# Nanobody substitutions against a YCII-related domain-containing protein

The target is a YCII-related domain-containing protein from Pseudomonadota.

Target sequence: MKFYLCKYIPPRADFLASMTGDEREWMRQHGAFLDELLDRGLIVAHGPVMDPGGGYGLSLYRIADDQDIQAITSQDPIVRNGAGHYEHHPMLHLSVHG

Starting nanobody, the initial template: EVQLLESGGGEVQPGGSLRLSCAASGFTFSSYFMSWYRQAPGKQREWVSEILFLDIAYYAESVKGRFTISRDNAKNTLYLQMSSLRAEDTAVYYCAKPKRPYSFGEVDHWGQGTLVTVKP

Modelled complex:
Amino acid sequence: MKFYLCKYIPPRADFLASMTGDEREWMRQHGAFLDELLDRGLIVAHGPVMDPGGGYGLSLYRIADDQDIQAITSQDPIVRNGAGHYEHHPMLHLSVHG
Amino acid sequence: EVQLLESGGGEVQPGGSLRLSCAASGFTFSSYFMSWYRQAPGKQREWVSEILFLDIAYYAESVKGRFTISRDNAKNTLYLQMSSLRAEDTAVYYCAKPKRPYSFGEVDHWGQGTLVTVKP
């Protein structure tokens, strides 16, 4: 198993406050994408993070050694529609409660 | 159990105003992005407005500038202030809760609806 901290970075600092109708729909699809990965067990946690730069989406991955993190995150509908991008940070280990 | 109870519907003249309320219980109201939807006779249910935790709000193009969504977390209540009402606003209005907190997502609970009728 390998682990990643992934950050979905919105296309602009005021994205949450300034989304268009299309961008809101892509954000909804983004949430559904992460929820499916959570239900499948590829993500062990996800959620929105507030910060001074306008915020980002956090997701913590636990995937098989033969899986490609970029191939997974590139399927996110919001990225496929050109709104934002991912950072992928390899993790040495991920400890979870329970 | 999750309950969403809408009120404030009624009959109004064109150009008039109404304020809808949705009393919420059975969940941590302040943690959820809350929405209004509506369904006109013979039409599919459509999204109207959504409010997030920092008073950030979104509106369908057809209601921008006329409707204002708000919330009172101390009273677990969602509001929709409707102004400049038109015949096409005639619909049953529904309060909606998404499945997960702090998330844009699928609705998992609906209220019973409140009828708004804009007379000719």
């Amino acid at each position: 198993m390998k682990f990643y901290l992934c950050k979905y970075i919105p296309p602009r600092a005021d994205f949450l406050a300034s989304m268009t109708g299309d961008e809101r729909e892509w954000m909804r699809q983004h949430g559904a994408f992460l929820d499916e990965l959570l239900d499948r067990g590829l993500i062990v946690a996800h959620g929105p993070v507030m910060d001074p730069g306008g915020g980002y989406g956090l997701s913590l991955y636990r995937i098989a050694d033969d899986q490609d993190i970029q191939a997974i995150t590139s399927q996110d509908p919001i990225v496929r529609n050109g709104a934002g991008h991912y950072e992928h940070h390899p993790m040495l280990h991920l400890s979870v409660h329970g | 159990e999750v309950q969403l109870l809408e009120s404030g519907g009624g009959e109004v003249q064109p150009g008039g105003s109404l304020r809808l309320s949705c009393a919420a219980s059975g969940f941590t109201f302040s943690s959820y992005f809350m929405s209004w939807y509506r369904q006109a006779p013979g039409k599919q249910r459509e999204w109207v407005s959504e409010i997030l935790f920092l008073d950030i709000a979104y509106y369908a193009e057809s209601v921008k500038g006329r409707f204002t969504i708000s919330r009172d977390n101390a009273k677990n209540t969602l509001y929709l202030q409707m102004s400049s009402l038109r015949a096409e606003d005639t619909a049953v209005y529904y309060c909606a809760k998404p499945k997960r907190p702090y998330s844009f997502g699928e609705v998992d609970h609906w209220g019973q609806g409140t009828l708004v009728t804009v007379k000719p």

Every structure and every effect on binding described here comes from computation, with no experimental measurement behind it.

## CDR3 and the target helices

The first mutant combines Lys99→Ser and Arg100→Lys in the nanobody's CDR3 (each chain is numbered sequentially), and it ranks far lower than the template. In the template, Arg100 lies against target Asp35 and forms salt bridges with both Asp35 and Asp39, while Lys99 has no consistent contact. The mutant cannot be placed reliably on the target. Lysine keeps the charge of arginine but lacks its broad, hydrogen-bonding guanidinium group, which may matter here, though either substitution could be responsible.

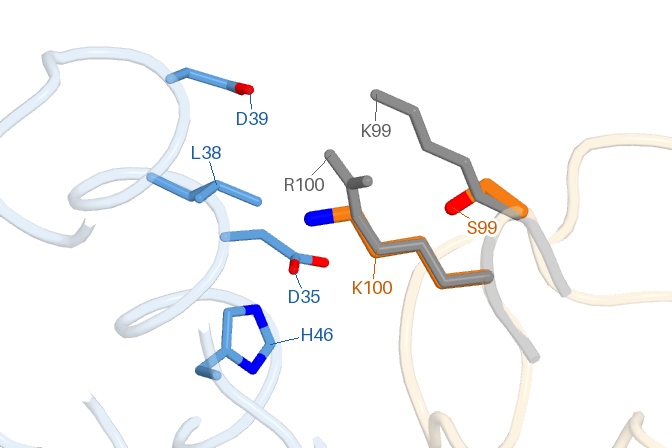
Lys99→Ser and Arg100→Lys laid onto the template's pose near target Asp35, Leu38, Asp39 and His46, with old side chains gray, new ones orange and target residues blue. Dashes in these pictures mark polar contacts in a single prediction; the text goes by what most predictions agree on, which may be fewer bonds.

Phe104→Val, further along CDR3, is far inferior by the score. The phenylalanine ring rests on target Leu16, Met19, Met27 and Arg28, a largely hydrophobic patch, and with valine no dependable binding mode emerges. The smaller side chain probably covers too little of the patch to anchor the loop in this sequence. The starting design remains the template.

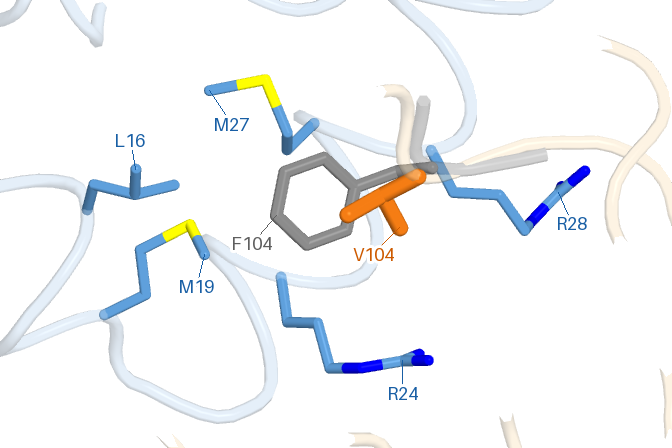
Phe104→Val among target Leu16, Met19, Arg24, Met27 and Arg28.

## CDR1 near target Arg24

The nanobody substitution Ser35→Met is expected to enhance affinity. Ser35 only grazes target Arg24, and methionine makes no lasting contact with the target, so direct contacts do not explain the gain. In CDR2, Tyr58 acquires a hydrogen bond to the backbone of target Met19, while Ile56 loses its contact with target Leu16. The effect may therefore be indirect, through a small shift in how the nanobody sits. This mutant becomes the template.

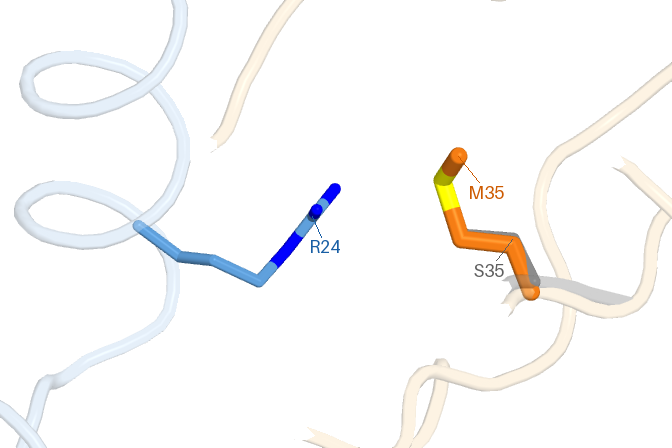
Ser35→Met in CDR1, shown with target Arg24.

## CDR3 along target Arg28, Asp35 and Pro48

With Glu106→Asn, the nanobody ranks higher than the template. Glutamate has no stable partner on the target, whereas asparagine hydrogen-bonds to target Arg28, including its backbone. An acidic residue might seem the natural match for an arginine, but the shorter, neutral amide can both donate and accept hydrogen bonds, and it appears to fit the local geometry better. Asn106 is carried forward alongside Met35.

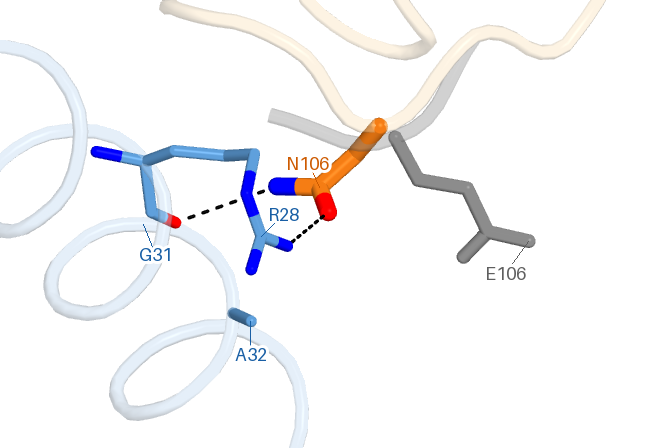
Glu106→Asn beside target Arg28, Gly31 and Ala32.

Phe104→Arg is expected to reduce affinity sharply. In this template the ring contacts target Leu16, Met19 and Met27. Arginine gives up those contacts and lies against target Arg28, bringing two positive charges together. Nanobody Asn106 also loses its bond to the Arg28 backbone, and a new contact between nanobody Lys99 and target Asp35 evidently does not compensate. Lost hydrophobic burial and charge repulsion are both plausible causes, and the template is unchanged.

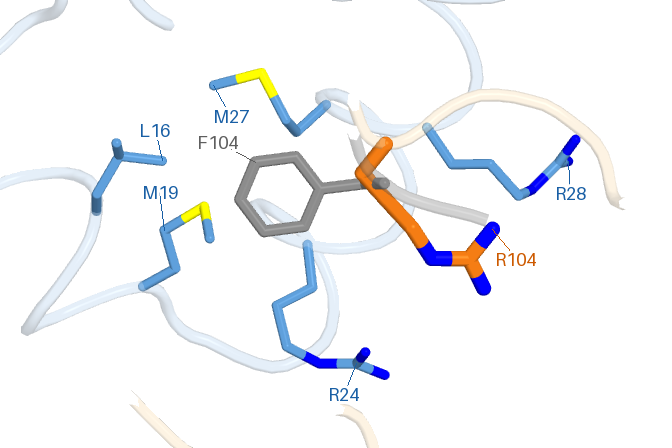
Phe104→Arg with target Leu16, Met19, Arg24, Met27 and Arg28.

The double mutant Arg100→Ile and Tyr102→Arg ranks much lower. In the template, Arg100 forms a salt bridge with target Asp35, and Tyr102 lightly brushes target Pro48. The mutant has no trustworthy pose from which to read contacts. Isoleucine cannot form the salt bridge, and an arginine two positions along apparently offers no rescue, but the effects of the two substitutions cannot be separated. Neither is kept.

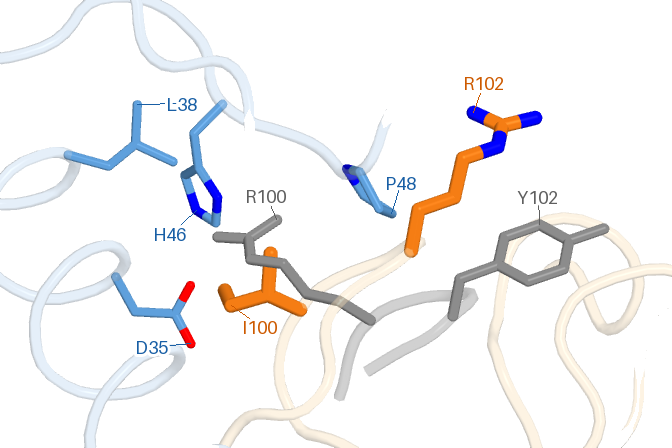
Arg100→Ile and Tyr102→Arg near target Asp35, Leu38, His46 and Pro48.

Pairing Met35→Ser in CDR1 with Phe104→Val gives a mutant that is superior by the score. The restored Ser35 again just reaches target Arg24. Where phenylalanine covers target Leu16, Met19 and Met27, valine settles against Arg24, Met27 and Arg28, and nanobody Asn106 adds close packing to its hydrogen bonds with Arg28. Neither substitution can take sole credit for this step.

The earlier Val104 mutant, which has no reliable pose, differs from this one only in having glutamate at position 106. Valine thus seems workable when Asn106 helps hold the loop against the helix. The new template is the starting sequence with Val104 and Asn106.

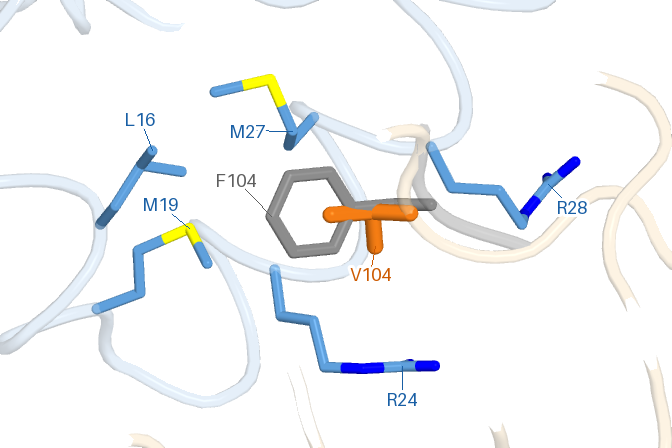
Phe104→Val in the double mutant, with target Leu16, Met19, Arg24, Met27 and Arg28.

## CDR3 positions 100 and 102

On this template, Arg100→Asn is markedly inferior by the score. Arginine both presses against target Asp35 and pairs with its charge, and with asparagine the position of the nanobody becomes uncertain. The amide is polar, but it is short and uncharged, which suggests that hydrogen-bonding ability alone is not enough here.

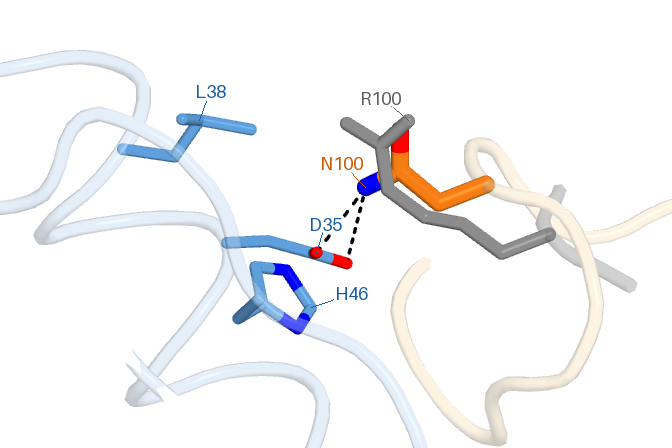
Arg100→Asn near target Asp35, Leu38 and His46.

A large reduction in affinity is expected from Arg100→Tyr. Tyrosine offers bulk and a hydroxyl group, yet it cannot reproduce the salt bridge to target Asp35, and no convincing complex is predicted. Filling the space seems a poor replacement for a positive charge, so Arg100 stays.

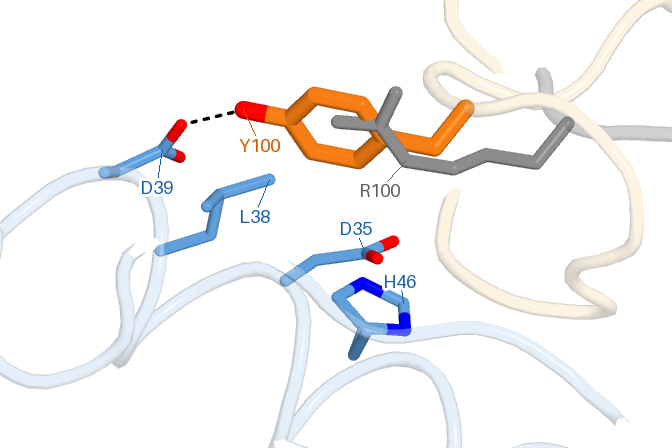
Arg100→Tyr with target Asp35, Leu38, Asp39 and His46.

The Tyr102→Thr mutant ranks far lower than the template. Tyr102 makes only marginal contact with target Pro48, yet replacing it leaves the binding mode unresolved. So light a contact does not account for so large a loss. The aromatic ring may help shape CDR3 in a way that a small, branched side chain cannot, and it is retained.

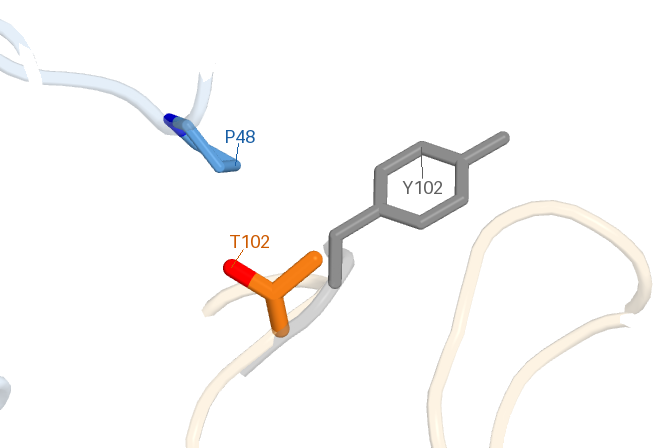
Tyr102→Thr laid onto the template's pose, next to target Pro48.

## CDR3 and the helix from target Arg28 to Asp35

Gly105→Ala is expected to reduce affinity substantially. Glycine scarcely meets target Arg28, whereas alanine sits against Arg28, Gly31 and Ala32. Its neighbours in the nanobody change partners as well: Asn106 trades its hydrogen bonds with target Arg28 for one with Asp35, and Val104 loses contact with target Arg24. The added methyl group probably pushes the loop out of its preferred fit, so that more contact at one position comes at the expense of the adjacent ones. The template keeps glycine.

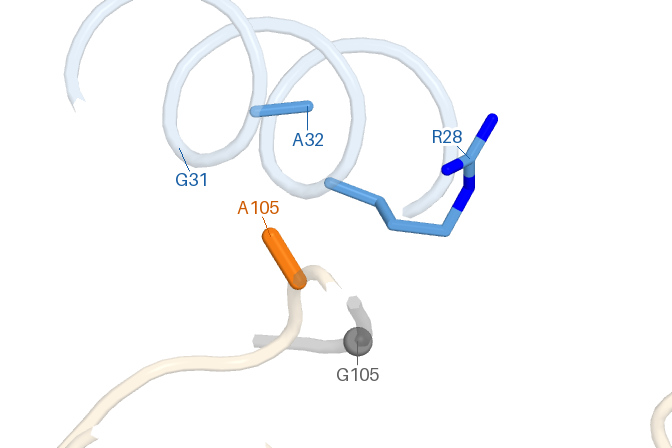
Gly105→Ala, with the template laid onto the mutant's pose, beside target Arg28, Gly31 and Ala32.

By the score, Arg100→Phe is greatly inferior. The nonpolar ring has no way to pair with the carboxylate of target Asp35 as arginine does, and the mutant finds no well-defined placement. Asparagine, tyrosine and phenylalanine differ in size and polarity but fare alike as single substitutions, which points to the missing salt bridge as their shared problem.

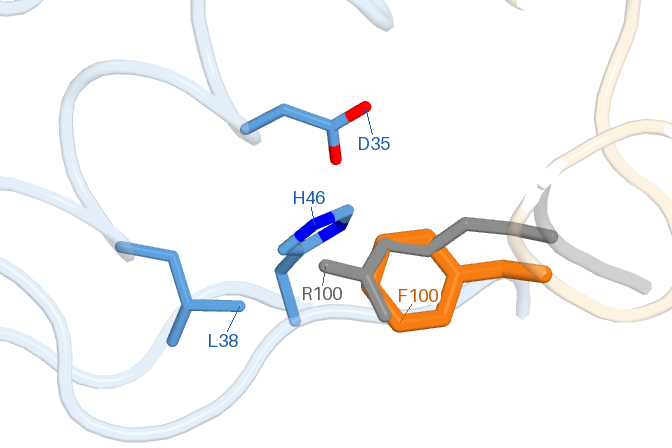
Arg100→Phe near target Asp35, Leu38 and His46.

The substitution Asn106→Leu ranks the nanobody much lower. The hydrogen bonds and packing between asparagine and target Arg28 disappear, and leucine makes no persistent contact in their place. Nanobody Val104 also comes away from target Arg24. Leucine is roughly similar in shape to asparagine, so the polar amide is the likely source of the difference. Asn106 remains in the template.

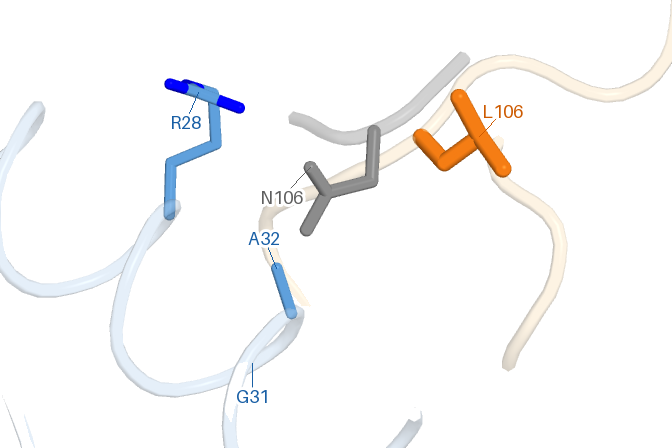
Asn106→Leu beside target Arg28, Gly31 and Ala32.

Lys99→Ser on its own is expected to reduce affinity greatly. Lys99 only skims target Asp35, but the serine mutant yields no credible pose, a result the contacts leave unexplained. Lysine might contribute longer-range attraction to this acidic region or support the loop's conformation. The loss also means that the first mutant's result cannot simply be assigned to Arg100→Lys.

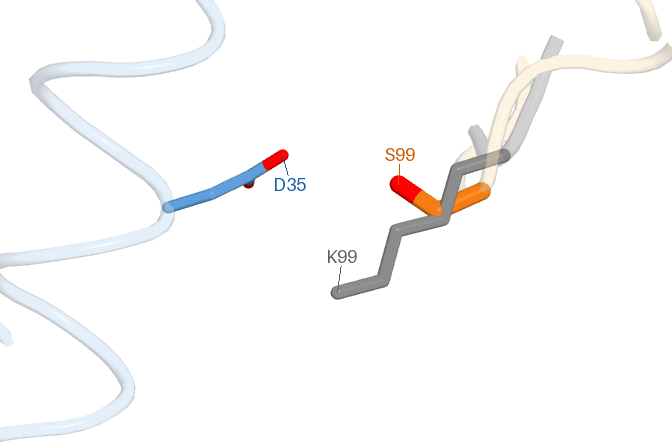
Lys99→Ser shown with target Asp35.

## Polar contacts of CDR2 and CDR3

Glu50→Asp, in CDR2, is far inferior to the template by the score. Both acids form a salt bridge with target Arg24, but packing is lost around it: nanobody Leu52 parts from target Leu16, Tyr58 from target Arg24, and Val104 from target Arg28. Aspartate is one methylene shorter, and keeping the bridge at that reach may pull the surrounding surfaces out of register. Glu50 is kept.

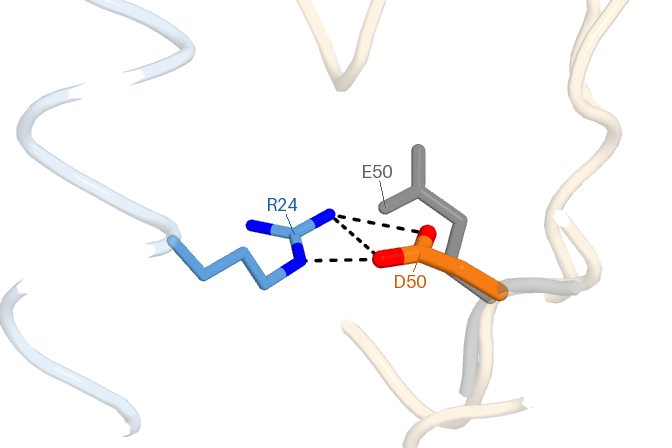
Glu50→Asp facing target Arg24.

The mutant carrying Arg100→Lys and Asn106→Glu ranks far lower. It alters both the residue that bridges to target Asp35 and the one that hydrogen-bonds to target Arg28, and its pose is too uncertain to describe. Val104 with Glu106 already fares badly when Arg100 is present, so the change at 106 could be sufficient. Whether lysine alone could serve at position 100 remains open, and neither substitution is adopted.

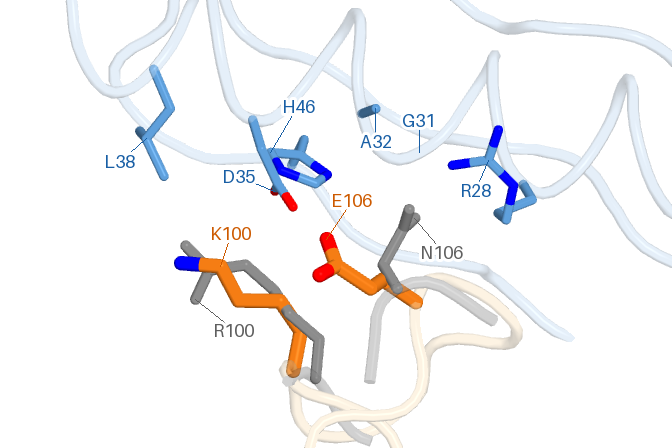
Arg100→Lys and Asn106→Glu with target Arg28, Gly31, Ala32, Asp35, Leu38 and His46.

## The whole interface

The best design overall differs from the start by Phe104→Val and Glu106→Asn. It ranks far higher than the starting nanobody, and its interface is predicted with confidence.

Final sequence: EVQLLESGGGEVQPGGSLRLSCAASGFTFSSYFMSWYRQAPGKQREWVSEILFLDIAYYAESVKGRFTISRDNAKNTLYLQMSSLRAEDTAVYYCAKPKRPYSVGNVDHWGQGTLVTVKP

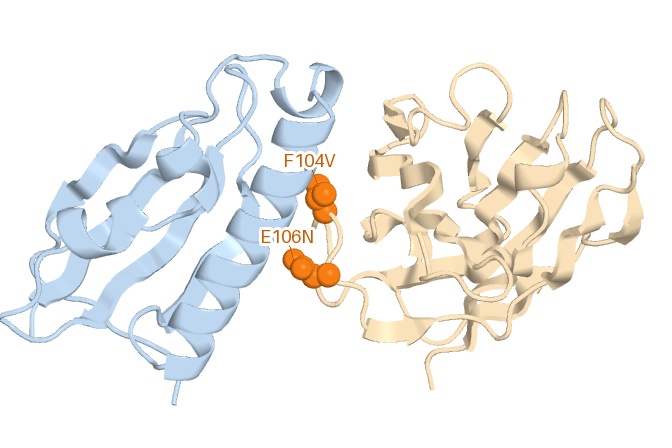
The final complex, with the target pale blue, the nanobody pale orange and the side chains that differ from the start as orange spheres.

The predictions favor a binder that engages target Arg24, Arg28 and Asp35 together. At Arg24, they prefer the full reach of nanobody Glu50 for the salt bridge, with framework Trp47 and CDR2 Tyr58 packed against the arginine. Tyr58 also contacts target Met19 and hydrogen-bonds to the backbone of Leu16, Ser18 and Met19, while nanobody Leu52 and Ile56 cover target Leu16 and Ala17. These aromatic and aliphatic positions are not varied, so their roles rest on the modelled structure alone.

In CDR3, the predictions favor a long, positively charged arginine at 100 for target Asp35 and a short, neutral amide at 106 for target Arg28. Position 104 suits a hydrophobic side chain against target Met27, with valine favored only in the company of Asn106. Lys99, Tyr102 and Gly105 are worth keeping despite their slight contacts. The changes to avoid, by these predictions, are an uncharged residue at 100, a positive charge at 104, added bulk at 105, leucine or glutamate at 106, and a shorter acid at 50.